The target is a CSD domain-containing protein from Actinomycetota.

Target sequence: MKTSKLKGIVKWFSPENGFGFIESEHGETGDIFVEYSSILMDGFKVLNKGQKVEFELDKDDRGSIAKKVMAIK

Starting binder sequence: SEEEIEEYLEKLEELEEEIDEVPENNLSELVDRIDEIVDKIDELFKEVEEEFGEEEGESPEVRRLKRRMKLVKKKAYNKALNAWLEKRSQ

The predicted pose of the binder on its target:
Amino acid sequence: MKTSKLKGIVKWFSPENGFGFIESEHGETGDIFVEYSSILMDGFKVLNKGQKVEFELDKDDRGSIAKKVMAIK
Amino acid sequence: SEEEIEEYLEKLEELEEEIDEVPENNLSELVDRIDEIVDKIDELFKEVEEEFGEEEGESPEVRRLKRRMKLVKKKAYNKALNAWLEKRSQ
């Protein structure tokens, strides 16, 4: 099942390592993993600490993962 | 001077030890601690750039110091990544 888009704030992101973590504004526990390949190709490929983002929440056996991440505002 | 470079190396070594000591059993706390340590490394890097950068003929010692700072920063981020990946392998 696909979920609605959620909003969050980038905790930190390492462009050298191609991953980071997002803190959700929707009260989800734990940090949400984001990897470079999940950032929308036509938008930003770099996320900055404190950057507001919109994303689709996905879960796997590791935990919460952000997909289709887009920088907003 | 060599003494100033050595002082920076000592501070960086202390930060590297902090990275090694971060507990891996709480990913949220690990992510926050790594963020704090990386901020401190970035501050040291800025201090080195202000003190030694932009001078003609930057010394090999300063270049190695900057490279070590980048490597320690990469180590910090890799620790968070590895901890996240290990949750998968339980």
């Amino acid at each position: 099942m696909k979920t609605s888009k959620l909003k969050g704030i980038v905790k930190w992101f390492s462009p050298e390592n191609g991953f980071g973590f997002i803190e959700s504004e929707h009260g989800e526990t734990g940090d949400i993993f984001v990897e470079y390949s999940s950032i929308l190709m036509d938008g930003f490929k770099v996320l900055n600490k404190g950057q507001k983002v919109e994303f689709e929440l996905d879960k796997d056996d590791r935990g919460s993962i952000a997909k289709k991440v887009m920088a907003i505002k | 001077s060599e003494e100033e470079i050595e002082e920076y190396l000592e501070k960086l070594e202390e930060l590297e030890e902090e990275i090694d000591e971060v507990p891996e059993n709480n990913l949220s706390e690990l992510v926050d601690r790594i963020d704090e340590i990386v901020d401190k490394i970035d501050e040291l890097f800025k201090e080195v750039e202000e003190e030694f950068g932009e001078e003609e003929g930057e010394s090999p010692e300063v270049r190695r110091l900057k490279r070590r700072m980048k490597l320690v920063k990469k180590k910090a981020y890799n620790k968070a990544l590895n901890a996240w990946l290990e949750k998968r392998s339980q």

Every structure and every verdict on binding here comes from computation, not from experiment.

Problem. The first trial edits the binder with Leu27→Phe + Leu81→Lys. Leu27, in helix 2, grazes target Phe21, while Leu81, in helix 3, rests on target Phe19 and Phe33. What happens to predicted affinity?

Solution. It stays about level, and the starting design remains the current lead. Phe27 packs against target Phe21, but Lys81 loses target Phe33, and binder Val31 loses its backbone hydrogen bond to target Trp12. Gains and losses may cancel.

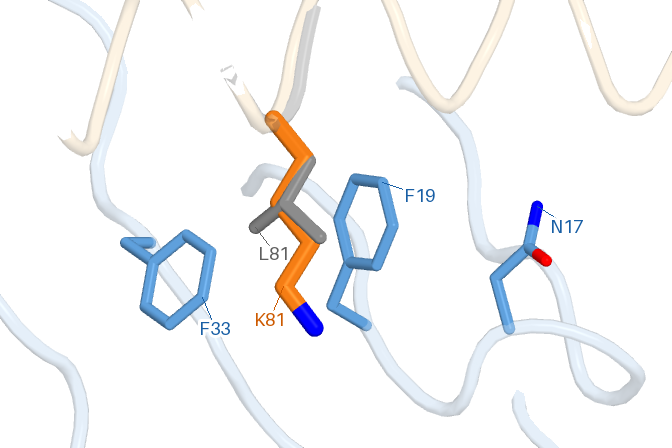
Leu81→Lys beside target Asn17, Phe19 and Phe33, with the old side chain gray, the new one orange and target residues blue. Only one of the repeated predictions is pictured each time, with dashes for its possible hydrogen bonds; the text counts only contacts that most of the models share.

Problem. Binder Asp35, in helix 2, lies against target Trp12 and forms a salt bridge with target Lys49. Ala83, in helix 3, has no stable target contact. How does Asp35→Gly + Ala83→Val fare?

Solution. Predicted affinity rises, and both edits enter the current lead. Gly35 only brushes target Trp12, the salt bridge is gone, and Val83 makes no lasting contact. The contacts do not explain the gain, though relief of crowding beside the tryptophan is conceivable.

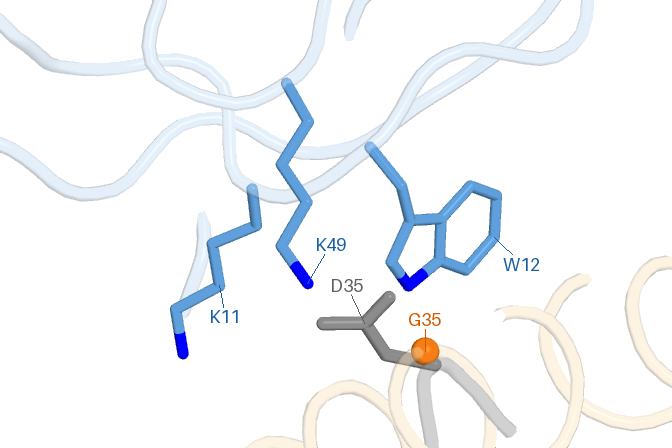
Asp35→Gly with target Lys11, Trp12 and Lys49.

Problem. Consider Val31→Met + Trp84→Tyr. Binder Val31, in helix 2, touches target Trp12, Phe21 and Asp31 and hydrogen-bonds to Trp12 through the backbone. Trp84, in helix 3, covers target Phe21, Phe33 and Ile65. What follows?

Solution. Predicted affinity falls sharply, and no reliable binding arrangement emerges. Methionine is unbranched and flexible, and tyrosine offers less ring surface than tryptophan. Either could spoil the fit against the target's aromatic strands.

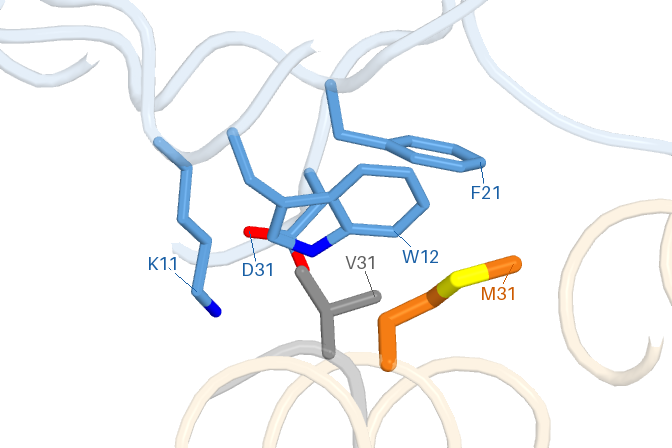
Val31→Met near target Lys11, Trp12, Phe21 and Asp31.

Problem. The next trial is Val31→Phe + Arg88→Ala. Binder Val31 sits against target Trp12 and Phe21, and Arg88, in helix 3, leans on target Arg62 despite their shared positive charge. Which way does the prediction move?

Solution. Predicted affinity falls a long way, and the binder cannot be placed with confidence. A rigid ring may be too bulky at position 31, although losing the long arm of Arg88 could also matter.

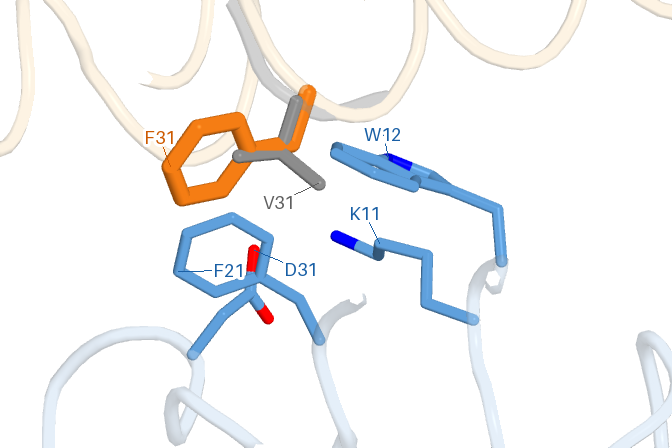
Val31→Phe among target Lys11, Trp12, Phe21 and Asp31.

Problem. Binder Gly35 skims target Trp12, and Arg88 lies along the loop residue Arg62 of the target. What does Gly35→Ser + Arg88→Ile do?

Solution. It brings a large fall in predicted affinity. Ser35 hydrogen-bonds to target Lys49, and Ile88 packs against target Arg62 without the charge repulsion. Both look helpful, so these contacts leave the loss unexplained.

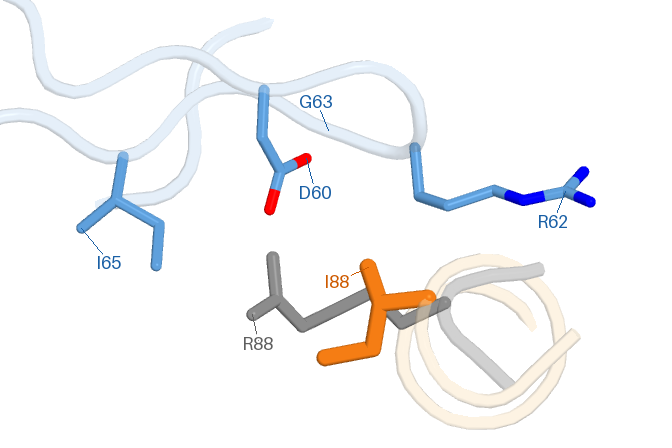
Arg88→Ile with target Asp60, Arg62, Gly63 and Ile65.

Problem. Take Leu27→Tyr + Ala80→Leu. In the current lead, Leu27 just reaches target Asp31, and Ala80, in helix 3, sits against target Trp12. What comes of enlarging both?

Solution. Predicted affinity falls steeply, with no trustworthy model of the complex. Where a lone methyl group already meets the tryptophan, leucine probably lacks room, but a cost from Tyr27 cannot be excluded.

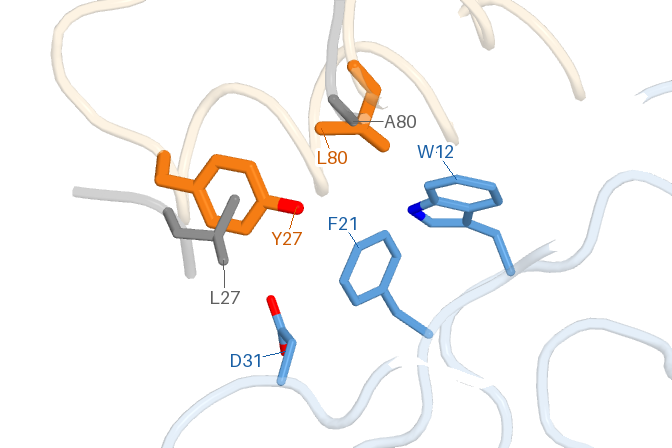
Ala80→Leu and Leu27→Tyr with target Trp12, Phe21 and Asp31.

Problem. Binder Gly35 has only a glancing contact with target Trp12, and Lys87, in helix 3, has no steady partner on the target. What is the effect of Gly35→Asp + Lys87→Leu?

Solution. Predicted affinity falls. Asp35 recovers its packing on target Trp12 and its salt bridge to target Lys49, while Leu87 finds no partner. An exposed salt bridge may barely repay the water it displaces. Both replacements for Gly35 have come with losses, though neither was tested alone.

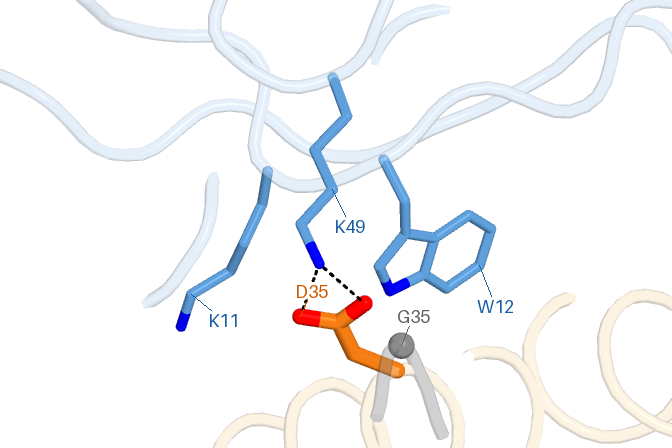
Gly35→Asp beside target Lys11, Trp12 and Lys49.

Problem. This trial pairs Ile34→Pro + Lys74→Arg. Binder Ile34, in helix 2, lightly touches target Trp12, and Lys74, in helix 3, lightly touches target Asn17. What should we expect?

Solution. Predicted affinity falls heavily, and the binder's placement becomes uncertain. Proline lacks the backbone hydrogen that a helix needs, so distortion of helix 2 is a likelier cause than the mild swap to arginine.

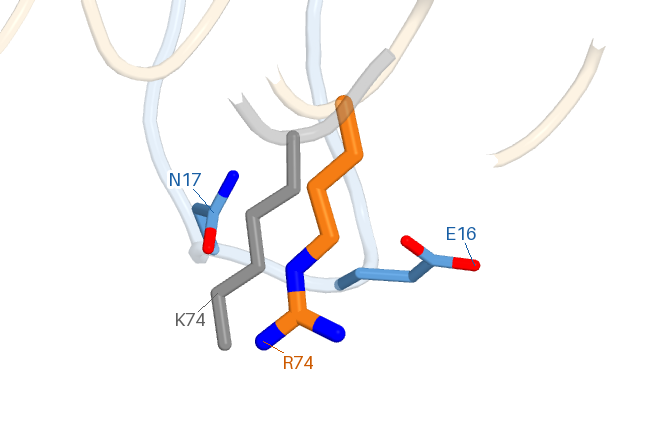
Lys74→Arg near target Glu16 and Asn17.

Problem. Binder Leu27 sits at the edge of target Asp31, and Lys87 makes no regular target contact. How does the design respond to Leu27→Glu + Lys87→Asp?

Solution. Its predicted affinity falls. Glu27 places a negative charge beside target Asp31, and repulsion is a plausible reason. Asp87 has no stable contact, though aspartate is also a poor helix former.

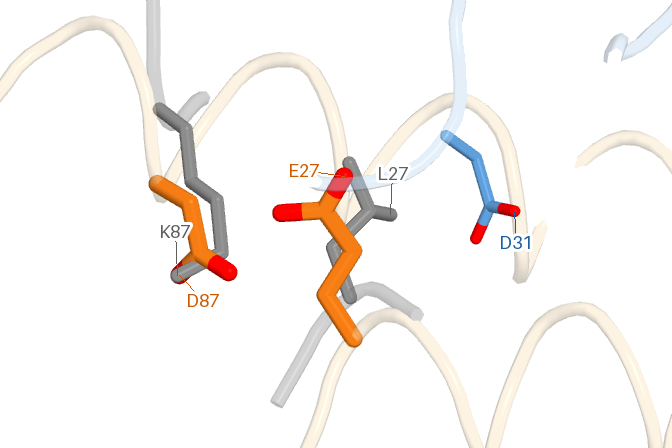
Leu27→Glu and Lys87→Asp with target Asp31.

Problem. Tyr8→Phe + Leu9→Tyr alters two residues in the binder's helix 1, neither in steady contact with the target. Where does predicted affinity go?

Solution. It holds about steady, so the current lead stands. Both new residues stay out of the interface. Binder Arg88 gains a salt bridge to target Asp60 and a backbone hydrogen bond to target Arg62, with no evident benefit.

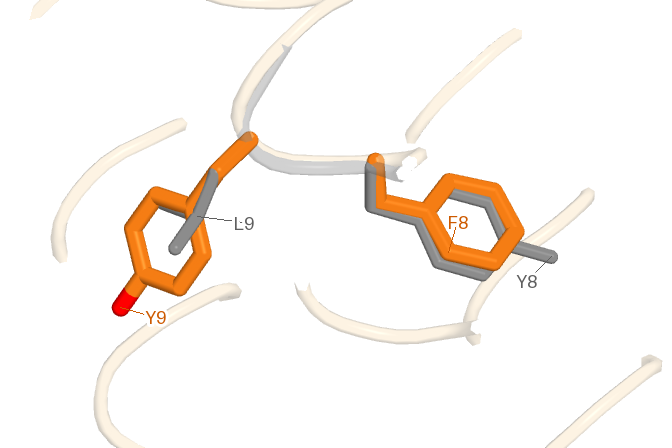
Tyr8→Phe and Leu9→Tyr, with no target residue close enough to be drawn.

Problem. Binder Ser28, in helix 2, hydrogen-bonds to target Asp31, and Arg88 rests on target Arg62. What results from Ser28→Asp + Arg88→Lys?

Solution. Predicted affinity is essentially unchanged, and neither edit is kept. Asp28 packs against target Gly30 and Asp31 and hydrogen-bonds to the latter's backbone, but also brings like charges together, perhaps offsetting the gain. Lys88 behaves much as the arginine did.

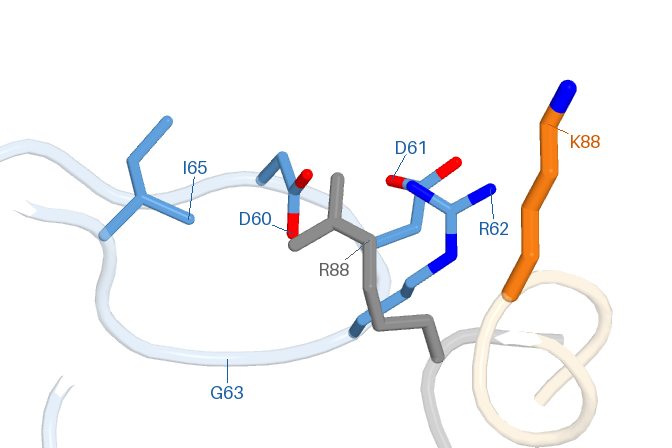
Arg88→Lys with target Asp60, Asp61, Arg62, Gly63 and Ile65.

Problem. Now consider Leu27→Phe + Asn78→Phe. Binder Leu27 grazes target Asp31, and Asn78, in helix 3, grazes target Asn17 and Phe19. What do two added rings do?

Solution. Predicted affinity rises, making this the current lead. Phe27 packs against target Phe21, and Phe78 against target Asn17 and Phe19. Binder Ser28 shifts its hydrogen bonding from target Asp31 to Lys11. Covering more of the exposed aromatic surface probably helps, though the credit cannot be divided between the edits.

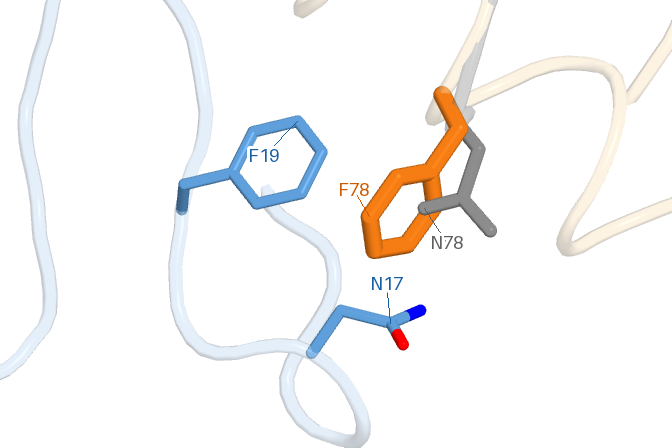
Asn78→Phe beside target Asn17 and Phe19.

Problem. In the binder's helix 3, Tyr77 spans target Trp12, Ser14 and Phe19, and Leu81 touches target Phe19 and Phe33. How does Tyr77→Leu + Leu81→Ile compare?

Solution. Predicted affinity falls. Ile81 keeps both partners, whereas Leu77 no longer reaches target Phe19. The broad tyrosine ring seems better suited to bridging these residues, although isoleucine's different branching may contribute.

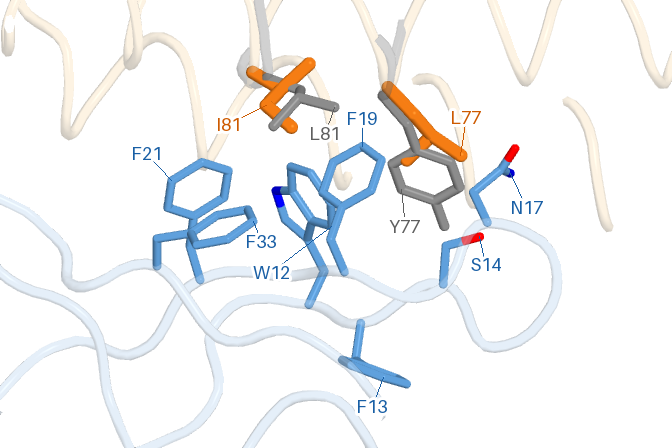
Tyr77→Leu and Leu81→Ile with target Trp12, Phe13, Ser14, Asn17, Phe19, Phe21 and Phe33.

Problem. The edits are Val22→Ile + Phe78→Met. Val22 lies in a binder loop without lasting target contact, and Phe78 lies on target Asn17 and Phe19. What is the result?

Solution. Predicted affinity hardly moves, and the current lead is retained. Ile22 remains uninvolved, and Met78 only brushes target Phe19. The ring at 78 thus appears dispensable, hinting that Phe27 mattered more in the earlier gain.

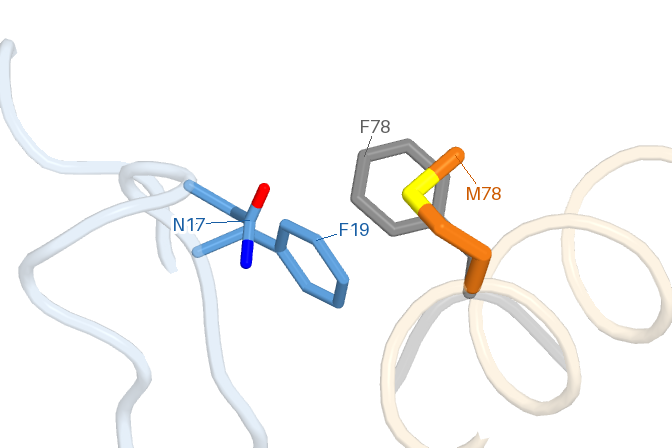
Phe78→Met near target Asn17 and Phe19.

Problem. Binder Glu3, in helix 1, has no steady target contact. Val31 nestles among target Lys11, Trp12, Phe21 and Asp31, with a backbone hydrogen bond to Trp12. What does Glu3→Leu + Val31→Leu bring?

Solution. Predicted affinity rises, and both edits join the current lead. Leu31 keeps all the valine's contacts, Leu3 gains none, and binder Ser28 regains its hydrogen bond to target Asp31. Leucine may fill this spot more snugly, with a branched shape that methionine and phenylalanine lack, but an indirect effect of Leu3 is possible.

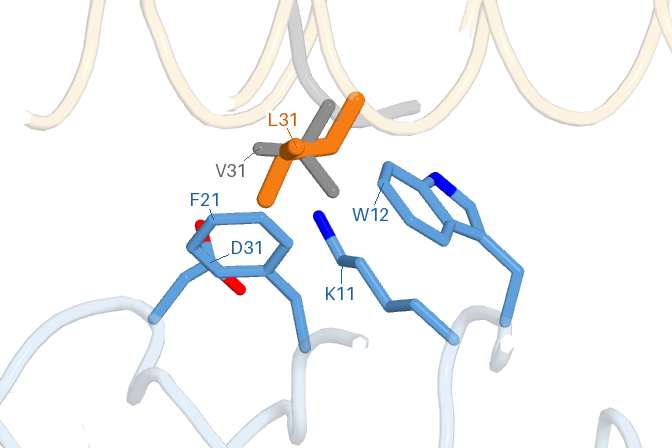
Val31→Leu with target Lys11, Trp12, Phe21 and Asp31.

Problem. Try Phe27→Arg + Asp39→Gln, both in the binder's helix 2. Phe27 packs against target Phe21, and Asp39 forms a salt bridge with target Lys49. How does the prediction change?

Solution. Predicted affinity falls markedly. Arg27 leaves target Phe21 and merely skims target Asp31 and Arg62, while Gln39 reduces the salt bridge to a hydrogen bond. Binder Leu31, Tyr77 and Trp84 each lose a partner too. Giving up ring packing and a charge pair together probably loosens the wider fit.

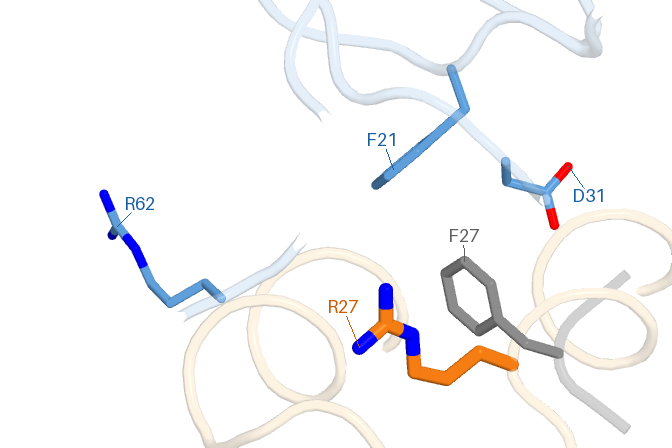
Phe27→Arg beside target Phe21, Asp31 and Arg62.

Problem. Binder Ile34 now packs against target Trp12, and Tyr77 covers target Trp12, Ser14 and Phe19. What happens with Ile34→Leu + Tyr77→Leu?

Solution. Predicted affinity falls. Leu34 loses steady contact with the target, and Leu77 keeps only target Trp12. Both edits strip packing, and a second loss involving Leu77 suggests that the tyrosine matters.

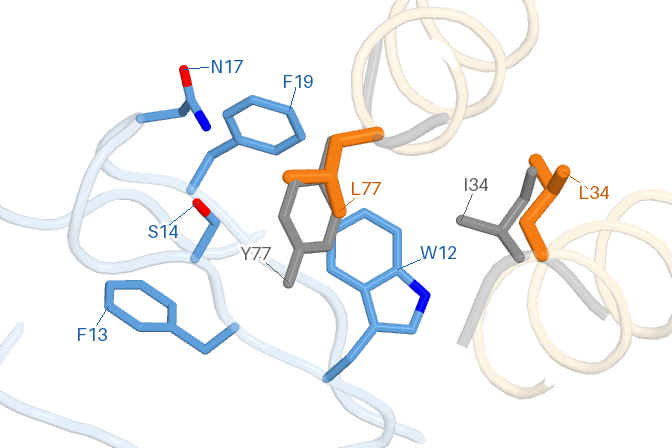
Tyr77→Leu and Ile34→Leu with target Trp12, Phe13, Ser14, Asn17 and Phe19.

The best design overall carries Glu3→Leu + Leu27→Phe + Val31→Leu + Asp35→Gly + Asn78→Phe + Ala83→Val. Its predicted affinity is far above that of the start, and its interface is modelled with confidence.

Final binder sequence: SELEIEEYLEKLEELEEEIDEVPENNFSELLDRIGEIVDKIDELFKEVEEEFGEEEGESPEVRRLKRRMKLVKKKAYFKALNVWLEKRSQ

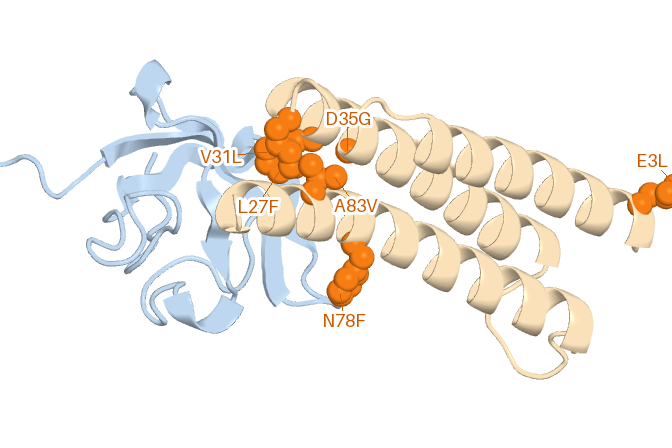
The whole final complex, with the target pale blue, the binder pale orange and side chains that differ from the start as orange spheres.

The predictions favor a binder whose helices 2 and 3 cover the target's exposed Trp12, Phe19, Phe21 and Phe33 with closely fitting hydrophobic side chains. Around target Trp12, they favor branched Leu31 and Ile34, small Gly35 and Ala80, and the broad ring of Tyr77. Binder Phe27 and Trp84 supply rings for target Phe21, while Leu81 bridges target Phe19 and Phe33. Position 78 accepts phenylalanine or methionine. At the rim, binder Ser28 hydrogen-bonds to target Lys11 and Asp31, acidic Asp32 and Asp39 pair with target Lys11 and Lys49, and Arg88 hydrogen-bonds to target Ser64.

Because every edit came with a partner, the warnings are inferences. The predictions argue against a charge at binder position 27, methionine or a ring at 31, proline within helix 2, added bulk at 35 or 80, and smaller side chains at 77 or 84. On this target, extra polar contacts do not reliably raise predicted affinity, and well-fitted cover for the aromatic face appears to count for more.